# Fitting a nanobody to a mixed polar and hydrophobic surface

The target, a YdeI/OmpD-associated family protein from Devosiaceae, poses a problem of mixed chemistry. Its helices set tryptophan and leucine among charged side chains, and an adjoining loop offers methionines and backbone groups. A binder must cover the hydrophobic parts without stranding the polar ones.

Target sequence: MEPFVAEALEQRGVRAQYDARPPYQRNDYLLWINKAKLDDTKQKRLAQMLDELENGGVYMNMAWNG

Starting nanobody: DVQLQESGGGLVQAGGSLRLSCAASGSLLGHFMLGWWRQAPGKEREFVARIVVGVDTHLADSVKGRFTISIDSAENTLALQMNRLKPEDTAVYYCFAFEDDLYWGQGTQVTVSS

The two are predicted to dock like this:
């Protein structure tokens, strides 16, 4: 996990929500954020992950039951 | 925008096999994630399988060992091989592609009779 992602999870207060996700979802979020070439795209993907963790019920814009 | 089209659905007896295909208007390999969801009548949409392109696959526990997800790069199609089908697998199957936006196909009906 990159430091800027770990810091954002703590600052938003959703680290526990992240840790509760299935392993495949946790890894998919990190890979997806890291794949972005532009910093603006990395920040957009990070913000989406944080919002989905905070609100629940969504995984990469797909409804999720957990 | 990417347009996705499923095919290969139909009626099959329990224990049988079907192979679903998902064709795309653009390169499938250009996406972060490709996969399949399904929805049975009166139920919520259920995760089936996904590929993170060039990385790994993940299948739902209910289909693990029976279903296989793959990409045919030559044909630019995503495939779902479904073996040992059960009546509980009856659903509309949707493919999806995701990078920043999420794209869905229109669905293909799979009906498994006992």
């Amino acid at each position: 996990m990159e430091p800027f992602v770990a810091e954002a999870l703590e600052q938003r207060g959703v680290r526990a929500q992240y840790d509760a996700r299935p392993p495949y979802q946790r890894n998919d979020y990190l890979l997806w954020i890291n794949k972005a070439k532009l910093d603006d795209t990395k920040q957009k993907r990070l913000a989406q992950m944080l919002d989905e963790l905070e609100n629940g019920g969504v995984y990469m814009n797909m409804a999720w039951n957990g | 925008d990417v347009q996705l089209q499923e095919s290969g659905g139909g009626l099959v007896q329990a224990g049988g096999s079907l192979r679903l295909s998902c064709a795309a208007s653009g390169s499938l390999l250009g996406h972060f994630m490709l996969g399949w969801w399904r929805q049975a009548p009166g139920k919520e949409r259920e995760f089936v399988a996904r590929i993170v392109v060039g990385v790994d696959t993940h299948l739902a526990d209910s289909v693990k060992g029976r279903f296989t997800i793959s990409i045919d790069s030559a044909e630019n199609t995503l495939a779902l091989q479904m073996n040992r089908l059960k009546p509980e697998d009856t659903a509309v199957y949707y493919c999806f592609a995701f990078e920043d936006d999420l794209y869905w196909g229109q669905g293909t009906q799979v009906t498994v009779s006992s």

Every structure and outcome here reflects a computational prediction, not an experiment. Numbering runs sequentially along each chain rather than following an antibody scheme. Each round modifies the baseline, the best design so far, and replacements always refer to the binder.

## The binder's loops and the target's helices

In round 1, the variant with Phe32→Trp, Val52→Tyr and Leu102→Arg is predicted to engage the target far less strongly than the baseline. No reliable pose emerges. Phe32 originally rests against target Asp28, Leu31, Trp32 and Met60, and Leu102 against target Asn61 and Met62. Added bulk or charge could disturb either patch.

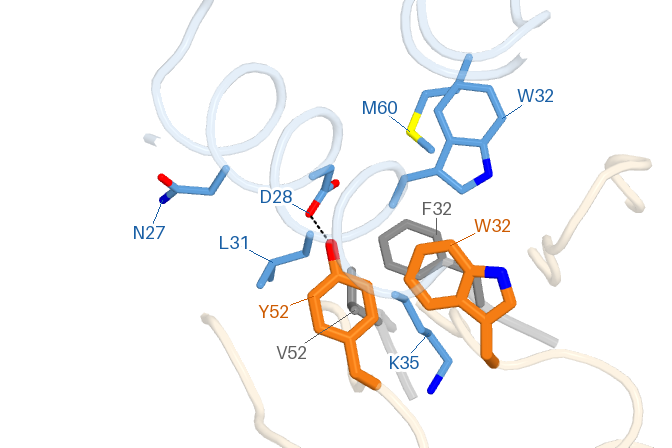
Phe32→Trp and Val52→Tyr near target Asp28, Leu31 and Trp32, with old side chains gray, new ones orange and target residues blue. Here and below, any dashes link polar atoms that lie close in one sampled model; the text goes by what most predictions agree on, which may be fewer bonds.

Round 2 combines Val55→Pro, Phe98→Tyr and Asp100→Tyr, and the expected effect on affinity is detrimental. Tyr98 adds a hydrogen bond to target Gln48, but Pro55 loses contact with target Leu31. Tyr100 trades a salt bridge with target Arg45 for contact with target Thr41. These losses may outweigh the gain.

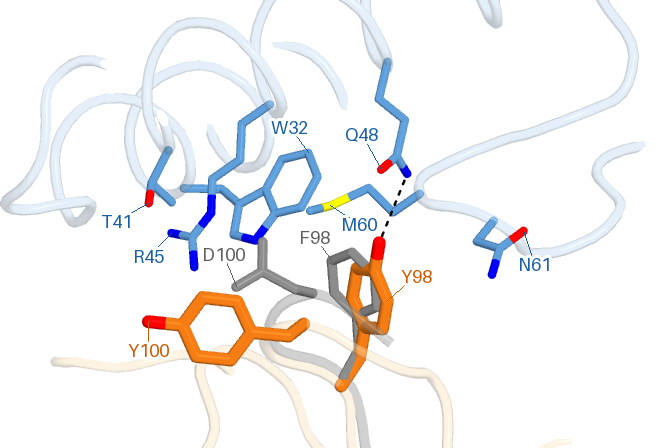
Phe98→Tyr and Asp100→Tyr near target Trp32, Thr41, Arg45 and Gln48.

After Phe32→Leu in round 3, the modelled interface is plausibly less stable. Leucine keeps target Leu31 and Trp32 and reaches Lys35, but gives up Asp28 and Met60. A flat aromatic ring probably covers this patch better.

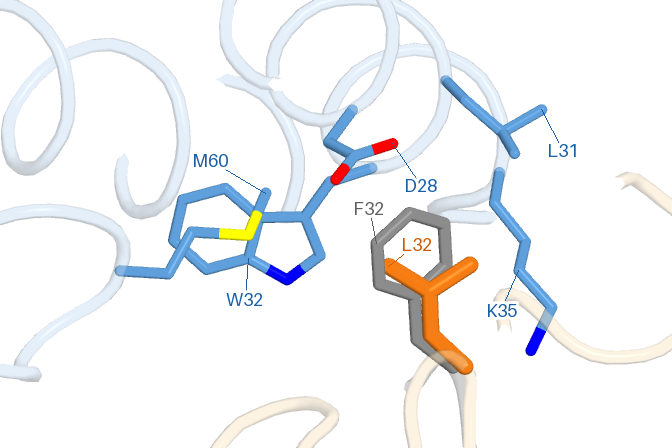
Phe32→Leu near target Asp28, Leu31, Trp32, Lys35 and Met60.

## Around the target's Trp32 and Met60

With Phe98→Asn in round 4, the binder is predicted to hold the target more firmly. Phenylalanine lay against target Trp32 and Met60, whereas asparagine hydrogen-bonds to the Met60 backbone. This suggests that a well-placed polar group can be worth more here than a ring. Asn98 enters the baseline.

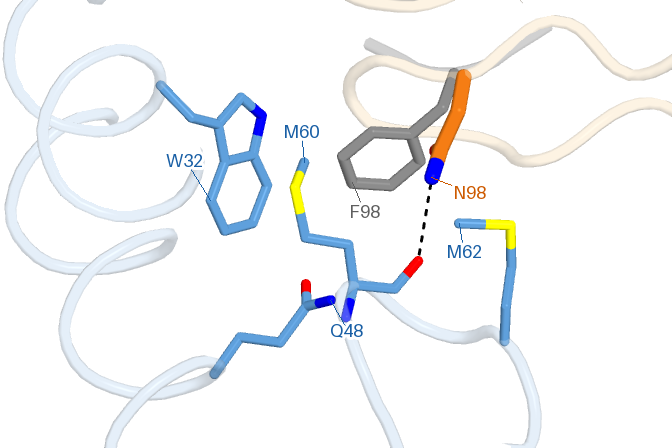
Phe98→Asn near target Trp32, Gln48 and Met60.

The round 5 binder, bearing Gly30→Ser and Phe32→Pro, is expected to stick far worse than the baseline. Its placement is uncertain. Gly30 only grazed target Lys35, while proline removes the aromatic contact at 32 and may distort CDR1.

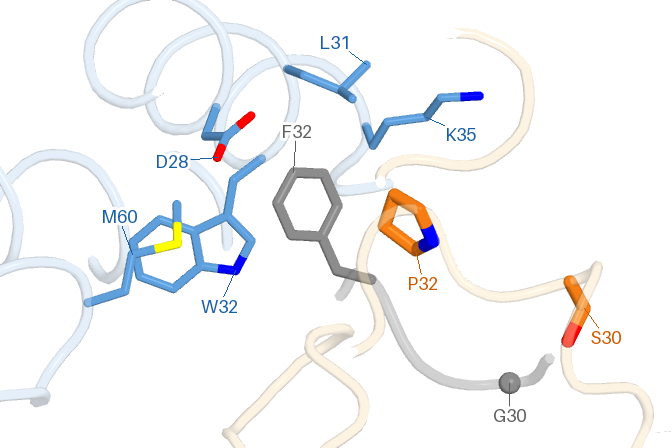
Gly30→Ser and Phe32→Pro near target Leu31, Trp32 and Lys35.

Round 6 tries Phe32→Glu, Asn98→Ile and Leu102→Gly, and the better predicted binder is the baseline, by far. The variant has no dependable pose. Glutamate would bring negative charge near target Asp28, isoleucine's side chain cannot hydrogen-bond, and glycine offers little to target Met62. Any of these could contribute.

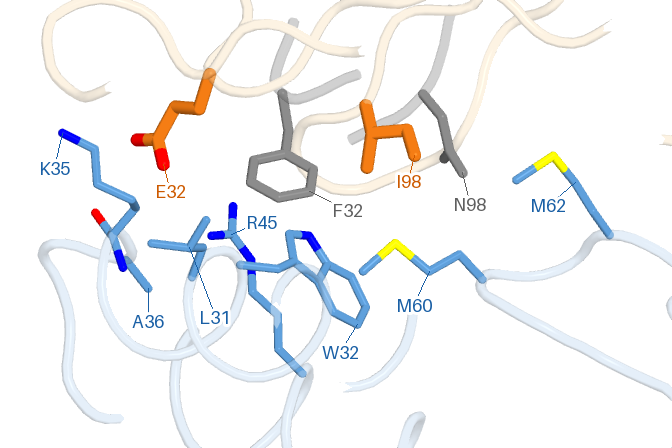
Phe32→Glu and Asn98→Ile near target Leu31, Trp32 and Met60.

## CDR3 and the target's basic residues

In round 7, the variant with Phe96→Tyr, Asn98→Val and Glu99→Phe is predicted to engage the target much less strongly. Tyr96 still meets target Met62. However, Val98 loses the hydrogen bond to target Met60, and Phe99 forfeits salt bridges with target Lys35 and Arg45. Hydrophobic side chains seem a poor exchange for these polar links.

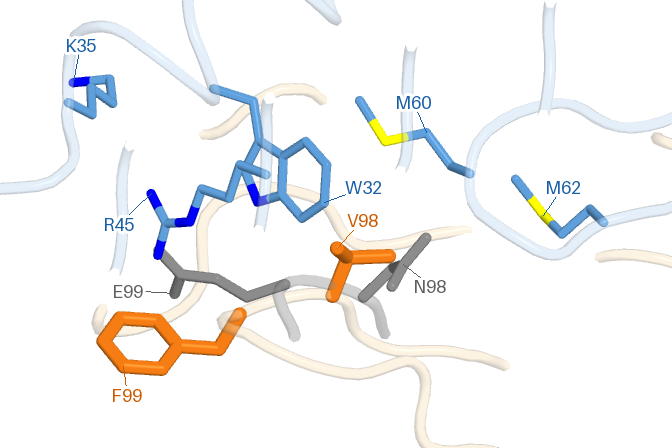
Asn98→Val and Glu99→Phe near target Trp32, Lys35, Arg45 and Met60.

For round 8's Glu99→Asp, Asp100→Val and Leu102→Phe, the computed effect on affinity is strongly detrimental. The shorter Asp99 retains target Arg45 but misses Lys35, Val100 loses its salt bridge, and Phe102 only brushes target Met60. The binder's framework residues Arg45 and Phe47 gain contacts with the target loop, apparently too little to compensate.

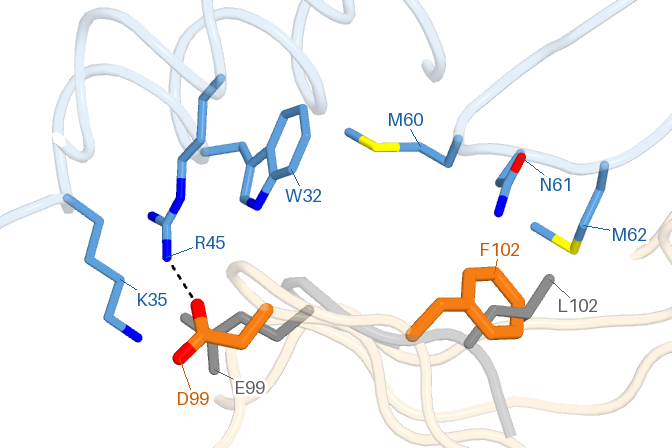
Glu99→Asp and Leu102→Phe near target Lys35, Arg45, Met60 and Met62.

After Asn98→Lys, Asp100→Thr and Leu102→Phe in round 9, the modelled interface is plausibly more stable. Lys98 lies along target Trp32 and hydrogen-bonds to Gln48 and Asn61, which suits a hydrocarbon stem with a polar tip. Thr100 hydrogen-bonds to target Arg45 in place of the salt bridge, and Phe102 covers target Asn61 and Met62.

The framework contacts of round 8 reappear, while binder Phe32 loses target Asp28 and Met60. Phe102 features in both rounds, so its context evidently matters. All three replacements carry forward, with none credited alone.

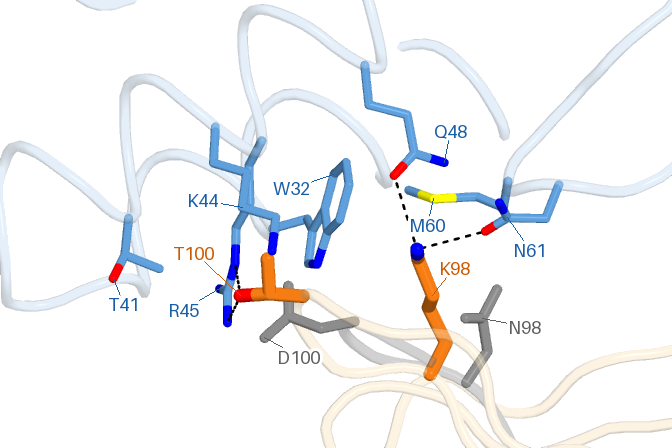
Asn98→Lys and Asp100→Thr near target Trp32, Arg45, Gln48 and Asn61.

## The interface margins

With His31→Leu and Leu34→Thr in round 10, the binder is predicted to hold the target more firmly. Neither position makes steady target contact, before or after. Elsewhere, Lys98 gains target Met60 and Glu99 loses its salt bridge with target Arg45. The contacts do not explain the result, though CDR1 may settle differently. Both replacements join the baseline.

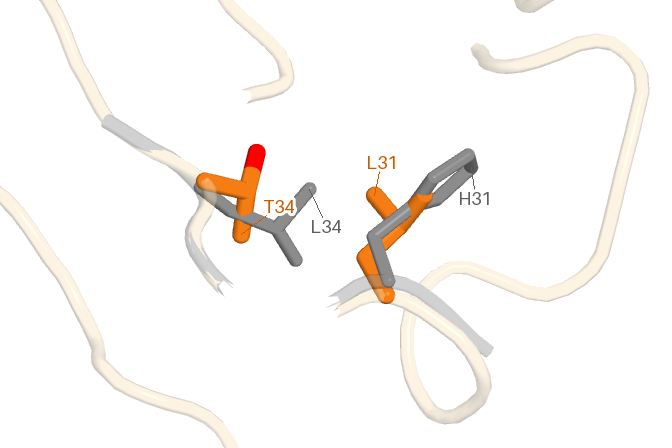
His31→Leu and Leu34→Thr, with no target residue close enough to be drawn.

The round 11 binder, bearing Val55→Leu and Thr100→Ile, is expected to stick much worse than the baseline. Leu55 makes fuller contact with target Leu31. Ile100 meets target Thr41 but gives up threonine's contact with target Lys44 and hydrogen bond to target Arg45. The missing hydroxyl may matter, as may binder Arg50's lost hydrogen bond to target Tyr59.

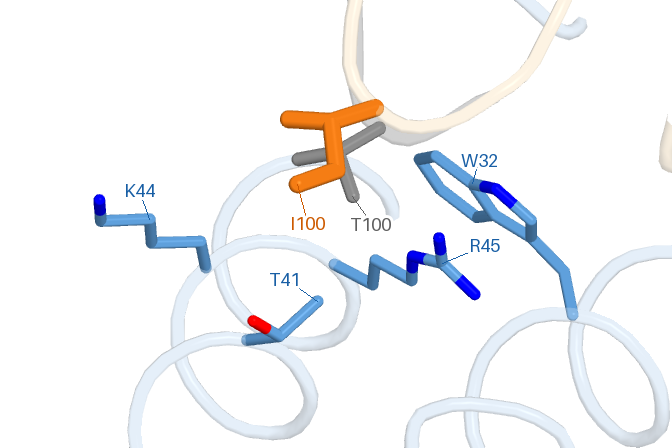
Thr100→Ile near target Thr41, Lys44 and Arg45.

## CDR3, CDR1 and the target's central patch

Round 12 introduces Glu99→Arg, Thr100→Asn and Phe102→Tyr, and the prediction heavily favors the baseline. The variant finds no convincing placement. Arginine at 99 might be repelled by target Lys35 and Arg45, although the other two replacements could share responsibility.

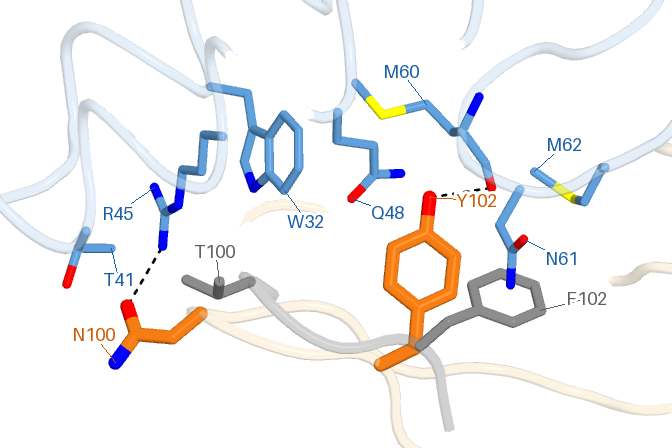
Thr100→Asn and Phe102→Tyr near target Arg45, Asn61 and Met62.

In round 13, the variant with Lys98→His, Thr100→Asp and Phe102→Leu is predicted to engage the target far less strongly. Asp100 restores the salt bridge with target Arg45, and Leu102 keeps the same partners as phenylalanine. His98 hydrogen-bonds to the target's Met60 backbone but loses Gln48 and Asn61, and binder Arg45 releases the target loop. That wider network may count for more than one salt bridge.

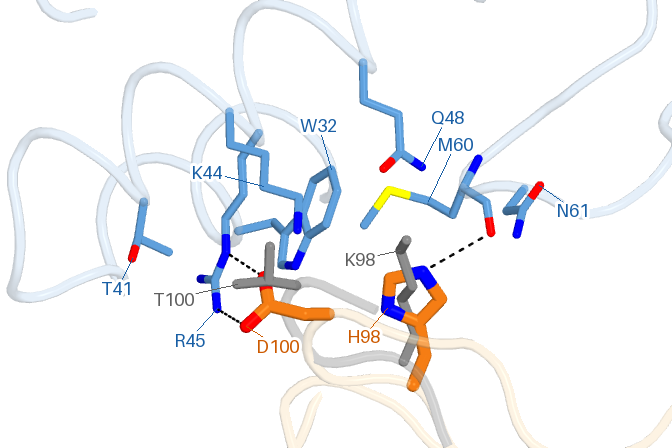
Lys98→His and Thr100→Asp near target Arg45, Gln48, Met60 and Asn61.

For Phe32→Gly in round 14, the expected effect on affinity is severely detrimental. Removing the ring that covered target Leu31, Trp32 and Lys35 leaves no trustworthy pose. As in round 3, a lone replacement points to this phenylalanine as an anchor.

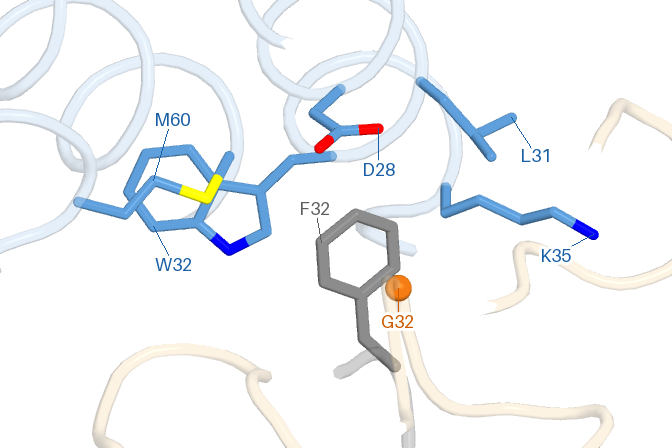
Phe32→Gly near target Leu31, Trp32 and Lys35.

After Val55→Ile, Lys98→Arg and Thr100→Pro in round 15, the modelled interface is plausibly much less stable. Ile55, like valine, only skims target Leu31. Arg98 hydrogen-bonds to target Asn61 and the Met60 backbone but misses Gln48. Pro100 loses the hydrogen bond to target Arg45, and Glu99 loses its backbone bond to target Trp32, perhaps because proline reshapes CDR3.

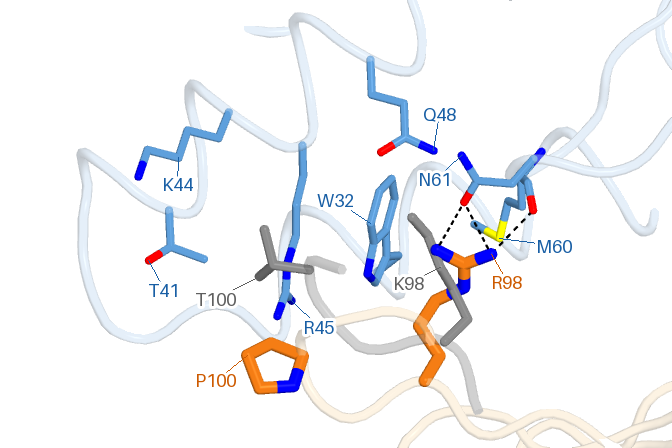
Lys98→Arg and Thr100→Pro near target Trp32, Arg45, Gln48 and Asn61.

With Met33→Ile, Lys98→His and Phe102→Gly in round 16, the binder is predicted to hold the target far less firmly. Ile33 loses target Asp28, His98 keeps only target Trp32, and Gly102 scarcely reaches target Asn61. Binder Arg45 also lets go of the target loop, suggesting that CDR3 and the framework support each other there.

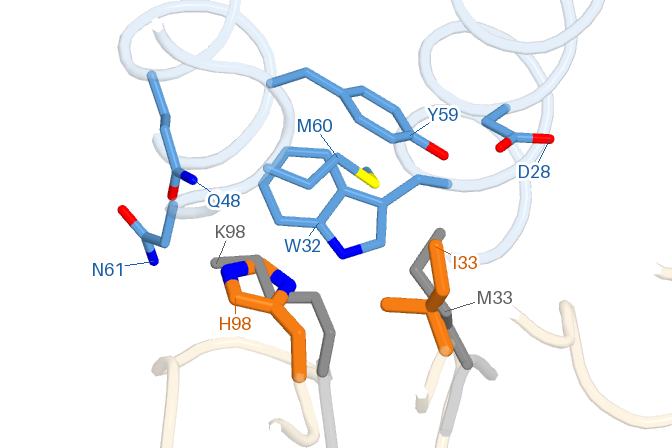
Met33→Ile and Lys98→His near target Asp28, Trp32, Gln48 and Met60.

## What the target wants

The best design is the round 10 baseline, which differs from the start by His31→Leu, Leu34→Thr, Phe98→Lys, Asp100→Thr and Leu102→Phe. It is predicted to bind far better, with a confidently modelled interface.

Final sequence: DVQLQESGGGLVQAGGSLRLSCAASGSLLGLFMTGWWRQAPGKEREFVARIVVGVDTHLADSVKGRFTISIDSAENTLALQMNRLKPEDTAVYYCFAKETDFYWGQGTQVTVSS

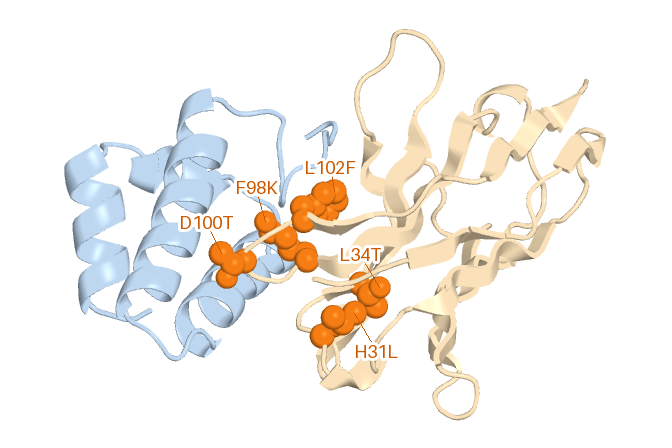
The whole final complex, with the target pale blue, the binder pale orange and side chains that differ from the start as orange spheres.

The predictions favor phenylalanine at binder position 32, against target Leu31 and Trp32. At 98 they favor a polar side chain that fits its partners: asparagine improves on phenylalanine, and lysine reaches target Gln48 and Asn61 in the best design. Polarity alone is no guarantee, since the combinations containing tyrosine, histidine or arginine there fare worse.

With less certainty, because they were changed in groups, the predictions favor Glu99, a small hydrogen-bonding Thr100 facing target Arg45, and a hydrophobic Phe102 over target Met62. Binder Leu31 and Thr34 appear to help indirectly, as a pair. In the model, binder Arg50 pairs with target Asp28, while framework Trp37, Arg45 and Phe47 grip the target loop.

The predictions disfavor shrinking Phe32, and more tentatively, placing proline in the contact loops, stripping polar groups from positions 98 to 100, or putting positive charge at 99.